Biochemist: What surface does this antibody Fv cover on its target, 2-amino-4-hydroxy-6-hydroxymethyldihydropteridine pyrophosphokinase from Prevotella?

Structural biologist: A largely helical face, where charged side chains surround a small hydrophobic patch. Every structure and effect on binding here is a prediction, presumably a reasonable guess, and none is measured.

Biochemist: The target sequence is MATLKQNASEQPKTNHPKTQQRMNKVIVAIGSNYDSRPRIEAAKKSLQRLIHNAGFTPEKETAPIGVSLPCANYTNLLAYGYTDISIDSLREHLKDIEKACGDKREERRKGKVAMDLDILLYGSSHHHDADWQRDYIKEMIHSIHHFLQDVNNIKQQ

The starting Fv is VH: EVQLVESGGGLVQPGGSLRLSCAASGFTFNSHRMNWVRQAPGKGLEWVANINNLIGIAYYVDSVRGRFTISRDNAKNSLYLQMNSLRAEDTAVYYCARSIKGYGGEGLRYLDYWGQGTLVTVSS VL: DIQMTQSPSTLSASVGDRVTITCRASQSIGDDLAWYQQKPRKAPKLLIYKASNLQSGVPSRFSGSGSGTEFTLTISSLQPDDFATYYCQQNDDGIYTFGGGTKVEIK

Here is the predicted structure of the unmutated complex.
Amino acid sequence: MATLKQNASEQPKTNHPKTQQRMNKVIVAIGSNYDSRPRIEAAKKSLQRLIHNAGFTPEKETAPIGVSLPCANYTNLLAYGYTDISIDSLREHLKDIEKACGDKREERRKGKVAMDLDILLYGSSHHHDADWQRDYIKEMIHSIHHFLQDVNNIKQQ
Amino acid sequence: EVQLVESGGGLVQPGGSLRLSCAASGFTFNSHRMNWVRQAPGKGLEWVANINNLIGIAYYVDSVRGRFTISRDNAKNSLYLQMNSLRAEDTAVYYCARSIKGYGGEGLRYLDYWGQGTLVTVSS
Amino acid sequence: DIQMTQSPSTLSASVGDRVTITCRASQSIGDDLAWYQQKPRKAPKLLIYKASNLQSGVPSRFSGSGSGTEFTLTISSLQPDDFATYYCQQNDDGIYTFGGGTKVEIK
Repeated sequence: MATLKQNASEQPKTNHPKTQQRMNKVIVAIGSNYDSRPRIEAAKKSLQRLIHNAGFTPEKETAPIGVSLPCANYTNLLAYGYTDISIDSLREHLKDIEKACGDKREERRKGKVAMDLDILLYGSSHHHDADWQRDYIKEMIHSIHHFLQDVNNIKQQ
Repeated sequence: EVQLVESGGGLVQPGGSLRLSCAASGFTFNSHRMNWVRQAPGKGLEWVANINNLIGIAYYVDSVRGRFTISRDNAKNSLYLQMNSLRAEDTAVYYCARSIKGYGGEGLRYLDYWGQGTLVTVSS
Repeated sequence: DIQMTQSPSTLSASVGDRVTITCRASQSIGDDLAWYQQKPRKAPKLLIYKASNLQSGVPSRFSGSGSGTEFTLTISSLQPDDFATYYCQQNDDGIYTFGGGTKVEIK
């Protein structure tokens, strides 16, 4: 409820079999091609504080997409869980995590991506549609099939 | 009404330590990034540090990096600045300031409410 | 690093005058600029955000304009309550930078 009264949004409890919080499912793609081990560990720690019941897929190595500069392979994984903040607020927190992991504009021009965090799913909305078509994304999404089939999220939609 | 009340300022010797506190009320504290801004006597404003509202990631001006630590306790609606290895140039009034809660990230860049400040004097 | 240059450093004007204060960025910052008012021995107060938007409760005699590297704060008819120092401010990659300030003196 976004009204002139400016109260925090509050979802009434439903009369379904279980009481539910107002939470959205979220999937965040994590990628790094530069000194990725400590950076991914730092990102996971921050994501665990940001995303409720956070889970992570195994890592996958992929070749860089695009060809303009020589760069190292990416280490990729997904974070998944639940959030009670807006997508715009979530994006701003993800930007903070990227910067804390050493992501810098000048290094990106050299092909070094210290940390890249992209929202793939927020509630029922898919984002970064091209990424959903990539084989490694499909494989990682398949590995969390049980999360995607959780019926608890229906009452929050 | 939004209120920010700083405390913990005082006189300290060079090389000493001091911890500032800011008590917040009148708004949802854990929805706002929080800042310390300082002003040396007769000088302009200098931003010191910022802390994320949920995940605790912090940014610092270069002159204090490694010496100052910003932290927050969302359960107590409190912001802190631990200042170590203090120098004469750290002498200033220290303000607690709230970042705007906005959509699309634009509001995270501006400081819409400020406390009245607490004086830190670093002198032999 | 972005430097913010504010001019003039001091300005004397009479009640009723139109006052203009300038802030220049060393590189383009789009419209990511705010203006603050600070009265003697008081905390700063946000006046203008995103170059031209008035903060709630700020009198309409205040206005902001500009984009890129050049920005202005205008007081259309100076009032006695407007005696203060004014600061511009930008944010880049989570780092905040203030201009040096403009002290407005009312005769």

Numbering is sequential along each chain. Antibody residues carry VH or VL, and the rest are the target's. What do VH L54M and VH I57T do together?

Structural biologist: In CDR-H2, VH L54 rests on I85 and H93, and VH I57 on D96, I97 and A100. The design ranks lower and is dropped. The methionine adds L50, but the threonine keeps only A100, so lost hydrophobic coverage may be responsible.

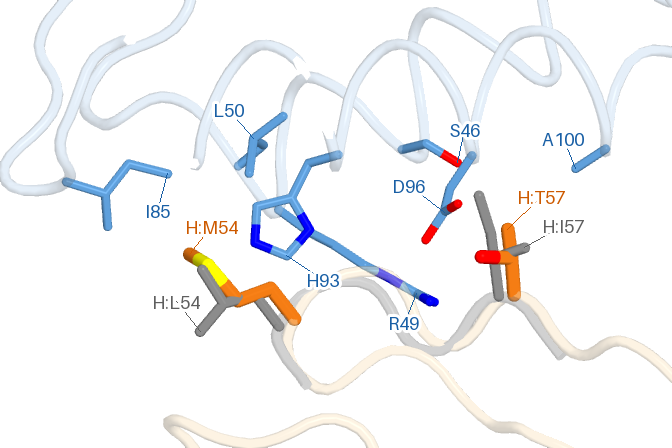
VH L54M and VH I57T near target I85, H93 and A100, with old side chains gray, new ones orange and target residues blue. Dashes in these pictures mark polar contacts in a single prediction; only those that persist from model to model count as bonds in the text.

Biochemist: What about VH N52R with VH Y59F?

Structural biologist: VH N52 hydrogen-bonds to H93 and D96, while VH Y59 bonds to D96 and leans on K99. This pair underperforms badly in silico, and the model finds no reliable placement. Arginine may be too long here, though both mutations remove a partner of D96.

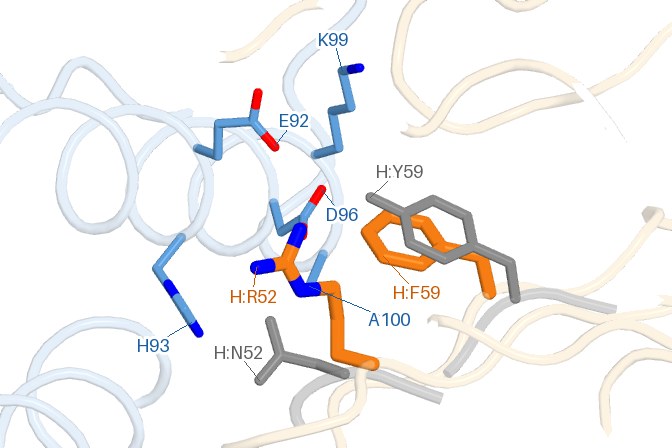
VH N52R and VH Y59F with target H93, D96 and K99.

Biochemist: And VH L54R with VH K101L?

Structural biologist: VH L54 lies against I85 and H93, and VH K101, in CDR-H3, has no lasting contact. The design ranks higher and becomes the parent sequence. The arginine stays on H93 and forms a salt bridge with D84, while the new leucine makes no stable contact. That bridge is the likelier cause, but neither mutation appears alone.

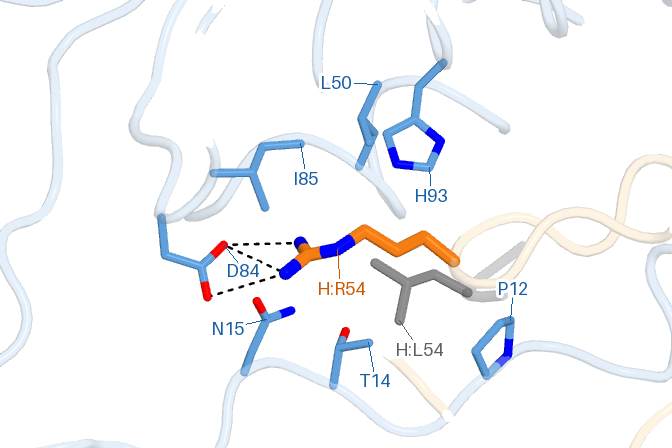
VH L54R near target D84, I85 and H93, with the old binder superimposed on the new pose.

Biochemist: How does VH G56S with VH Y59I fare?

Structural biologist: VH G56 has no regular partner, and VH Y59 contacts D96 and K99. The ranking is about level, so the parent sequence stays. The serine grazes R49, and the isoleucine keeps the packing without the hydrogen bond. As the Fv shifts, new VL contacts with E106 and R109 may offset the salt bridges that VL D93 loses.

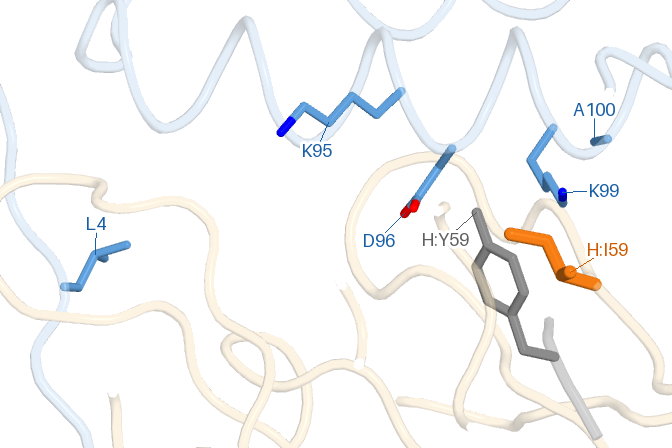
VH Y59I beside target D96 and K99.

Biochemist: What does VH N53S do alone?

Structural biologist: VH N53 only brushes H93. The mutation is predicted to strengthen binding and joins the parent sequence. The shorter serine hydrogen-bonds to H93, VH N52 switches from bonding that ring to packing against it, and VH R33 gains a salt bridge with E92. A small polar group seems to let the Fv settle better, although VL D93 lets go of R105.

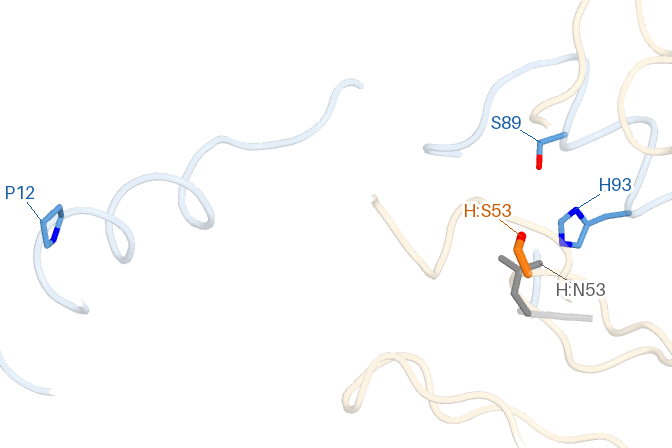
VH N53S beside target S89 and H93.

Biochemist: Suppose we combine VH R54Y and VL G94K?

Structural biologist: VH R54 pairs with D84 and lies over I85 and H93, whereas VL G94, in CDR-L3, has no settled contact. The result is inferior by the score. Tyrosine preserves the packing but loses D84, and the bridge from VL D92 to R105 goes too. The lysine's new bridge to D96 apparently cannot compensate.

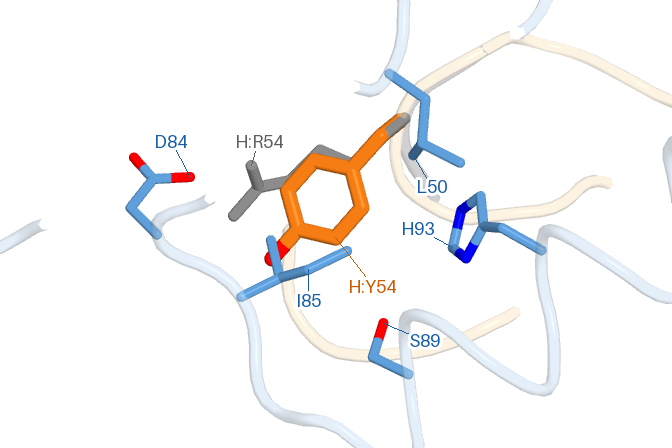
VH R54Y with target D84, I85 and H93.

Biochemist: And VH I55E with VH G102K?

Structural biologist: VH I55 nestles among R49, L50, H93 and I97, and VH G102 skims D88. Together the mutations are predicted to weaken binding. The glutamate hydrogen-bonds to H93 but loses R49, and the lysine finds no partner. Placing a charge against L50 and I97 is probably costly.

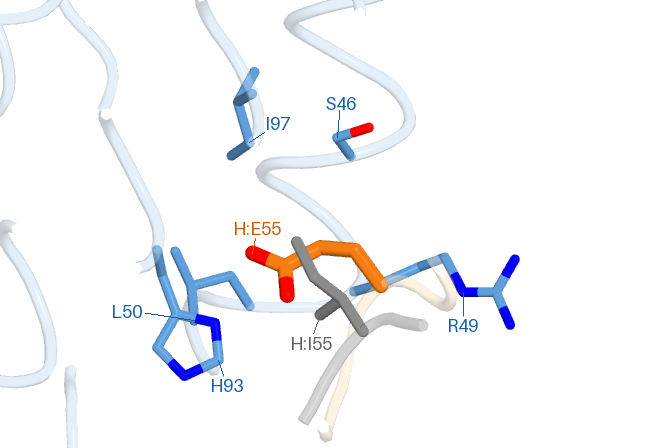
VH I55E among target R49, L50, H93 and I97.

Biochemist: What happens with VH R33K and VH R54V?

Structural biologist: VH R33, in CDR-H1, bridges to E92 and D96, and VH R54 to D84. This design ranks far lower. The lysine holds only D96, and the valine picks up L50 but gives up D84. Arginine's broad charged group can span neighbouring carboxylates, which lysine presumably manages less well.

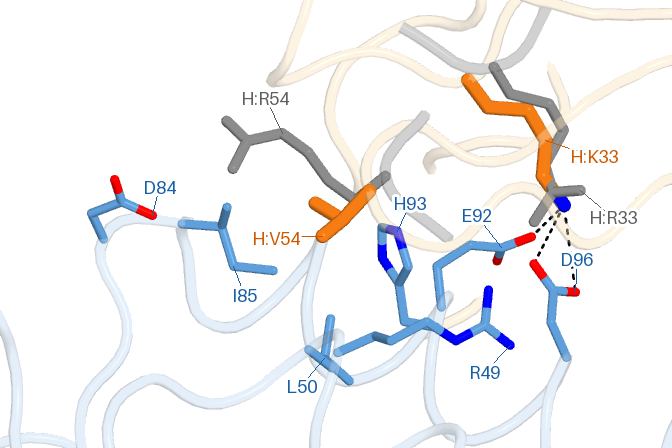
VH R33K and VH R54V with target D84, E92 and D96.

Biochemist: How about VH N52A?

Structural biologist: VH N52 sits against H93 and hydrogen-bonds to D96. Alanine there underperforms in silico. It hardly reaches either residue, and salt bridges gained elsewhere do not make up the difference, which suggests the asparagine's fit and hydrogen bond matter.

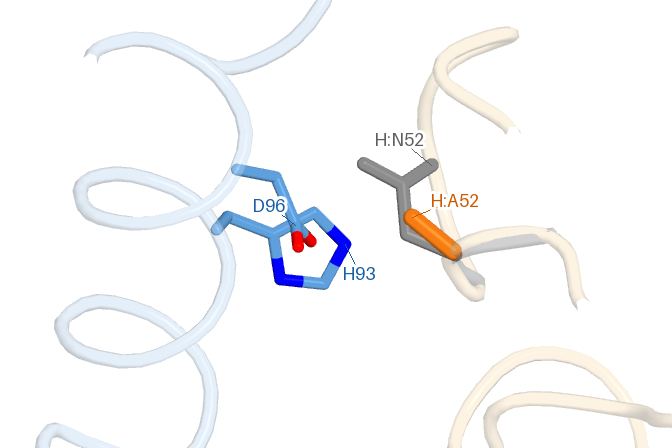
VH N52A near target H93 and D96, with the old binder overlaid on the new pose.

Biochemist: What of VH R33K paired with VH Y59E?

Structural biologist: VH R33 engages E92 and D96, and VH Y59 touches D96 and K99. The pair ranks lower than the parent sequence. The lysine again misses E92, while the glutamate trades D96 for a salt bridge with K99. Either could hurt, since the glutamate also brings negative charge near D96.

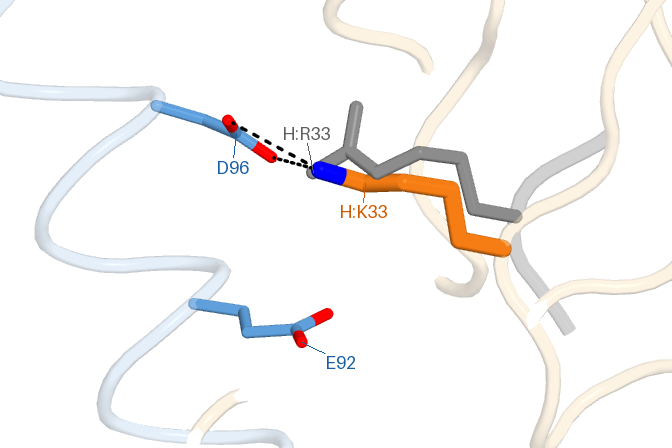
VH R33K with target E92 and D96.

Biochemist: And VH Y103N with VL D92E?

Structural biologist: VH Y103 just reaches D88, and VL D92 pairs with R105. Predicted binding is essentially unchanged, and neither mutation is kept. The asparagine has no consistent contact and the glutamate retains R105, so either acid seems to serve.

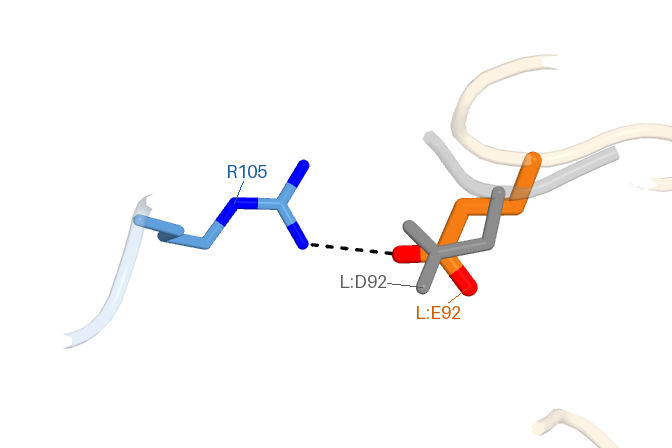
VL D92E beside target R105.

Biochemist: Where does VH R33K with VH R54I land?

Structural biologist: Those arginines supply the bridges to E92, D96 and D84. The design is far inferior by the score. Of these, only the bridge to D96 survives, and VH Y59 loses its hydrogen bond. The isoleucine covers L50, I85 and H93, but extra hydrophobic contact appears a poor exchange for charge pairing.

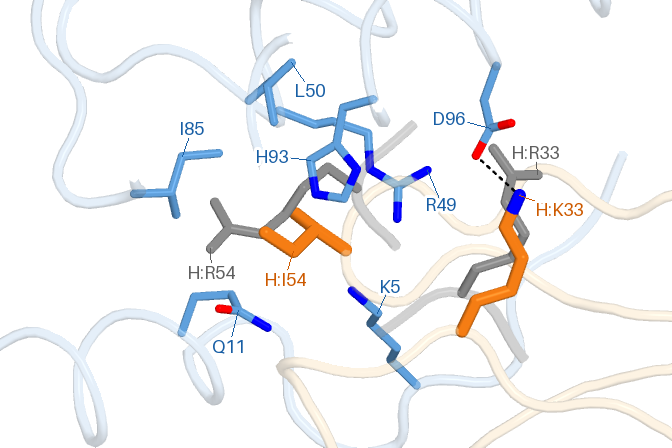
VH R33K and VH R54I with target L50, I85, H93 and D96.

Biochemist: What do VH G102S and VH R109I do?

Structural biologist: Both are in CDR-H3, where VH G102 skims D88 and VH R109 has no persistent contact. The design outperforms the parent sequence in silico and replaces it. The serine lies against D88 and E92 and hydrogen-bonds to E92, a plausible source of the gain. The isoleucine has no stable contact but might influence the loop's shape, so the credit cannot be divided.

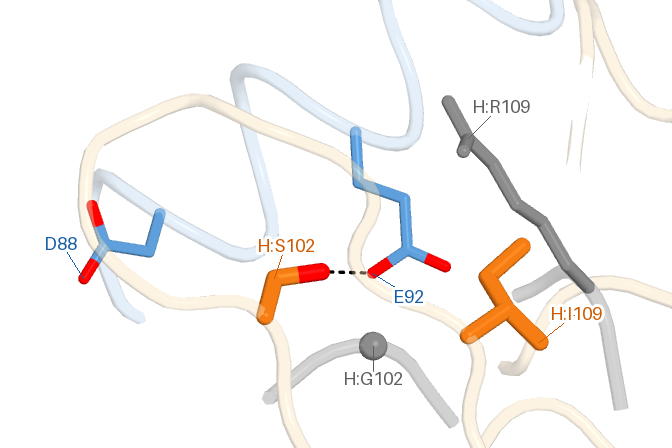
VH G102S and VH R109I, with target D88 and E92.

Biochemist: What about VH N52K with VH G105A?

Structural biologist: VH N52 contacts H93 and D96, and VH G105 lightly touches D88, R91 and K95. The ranking falls sharply, and no dependable pose emerges. As with arginine, a long cation may not fit at VH position 52, although losing glycine's flexibility could also matter.

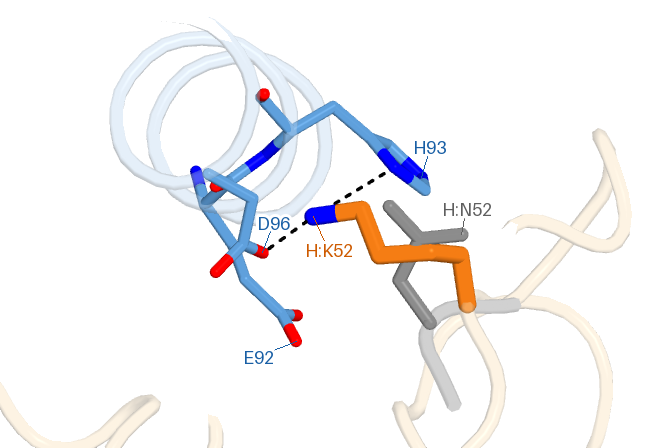
VH N52K with target E92, H93 and D96.

Biochemist: And VH I55N by itself?

Structural biologist: VH I55 fills the space between R49, L50, H93 and I97. The mutation is predicted to weaken binding greatly. Asparagine hydrogen-bonds to the S46 backbone but loses H93 and I97. Together with the glutamate result, that suggests polar bonds cannot replace hydrophobic packing here.

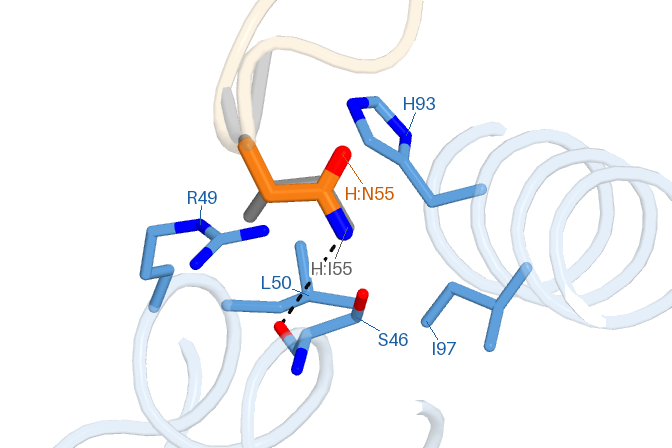
VH I55N among target S46, L50, H93 and I97, with the old binder aligned to the new pose.

Biochemist: How do VH Y59F and VH Y103E compare?

Structural biologist: VH Y59 rests on L4, D96 and K99 and bonds to D96, while VH Y103 grazes D88. The design roughly ties, leaving the parent sequence in place. Phenylalanine still covers D96 and K99, and the glutamate stays marginal. The hydroxyl thus looks dispensable, pointing to VH N52R as the main problem in the earlier pair.

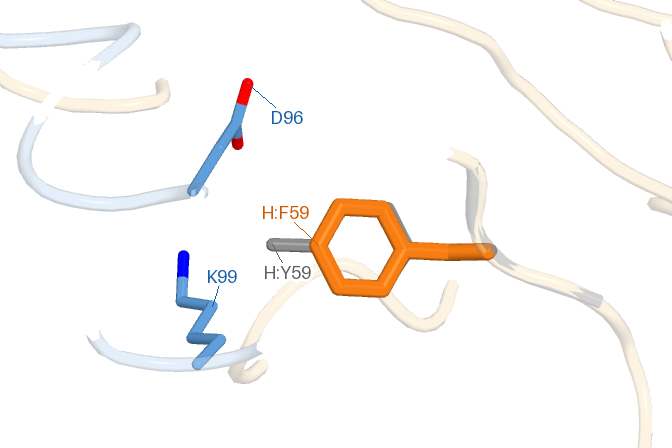
VH Y59F near target D96 and K99, with the old binder superimposed on the new pose.

Biochemist: What does VH A58I do?

Structural biologist: VH A58 makes glancing contact with K5. The design ranks lower. The Fv shifts and the isoleucine has no steady partner, but the contacts do not explain the drop.

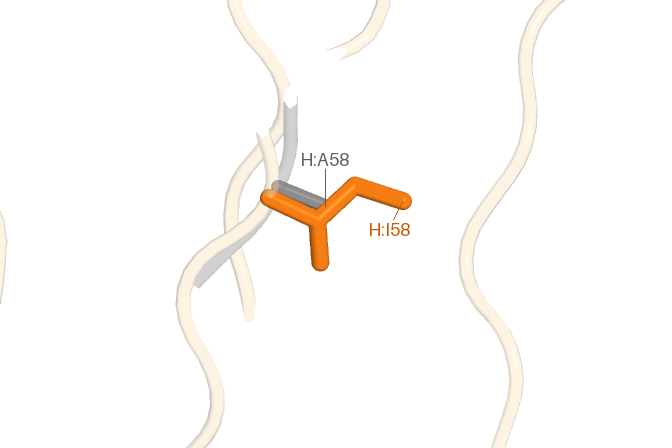
VH A58I, with the old binder overlaid on the new pose and no target residue near enough to draw.

Biochemist: Which design is best overall?

Structural biologist: The one carrying N53S, L54R, K101L, G102S and R109I, all in VH. It ranks far higher than the start, and its interface is confidently modelled.

Its sequence is VH: EVQLVESGGGLVQPGGSLRLSCAASGFTFNSHRMNWVRQAPGKGLEWVANINSRIGIAYYVDSVRGRFTISRDNAKNSLYLQMNSLRAEDTAVYYCARSILSYGGEGLIYLDYWGQGTLVTVSS VL: DIQMTQSPSTLSASVGDRVTITCRASQSIGDDLAWYQQKPRKAPKLLIYKASNLQSGVPSRFSGSGSGTEFTLTISSLQPDDFATYYCQQNDDGIYTFGGGTKVEIK

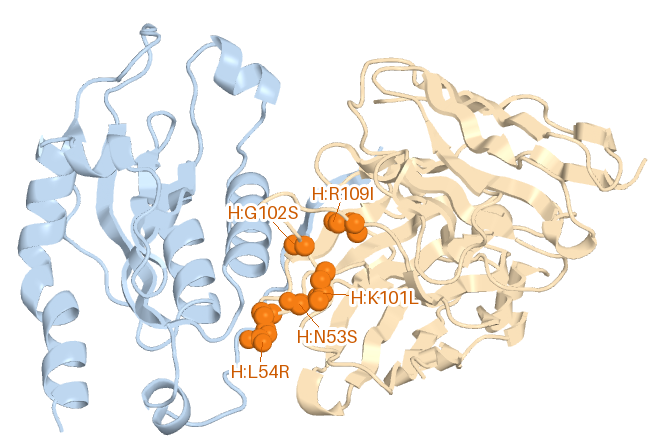
The final complex, with the target pale blue, the binder pale orange and side chains that differ from the start as orange spheres.

Biochemist: So what does this target want from a binder?

Structural biologist: The predictions favor hydrogen-bond donors and well-placed positive charges facing its acidic residues: arginine at VH 33 for E92 and D96, arginine at VH 54 for D84, and serine at VH 102 for E92, though these positions only change alongside others. Around H93 they favor compact polar side chains, asparagine at VH 52 and serine at VH 53.

The patch around L50 and I97 calls for isoleucine at VH 55, and probably at VH 57. VH 59 seems to need packing on D96 and K99 more than a hydroxyl, and acidic residues in CDR-L3 complement K99 and R105. The predictions argue against polar side chains at VH 55, alanine or long cations at VH 52, isoleucine at VH 58, and giving up the arginines that reach D84 and E92.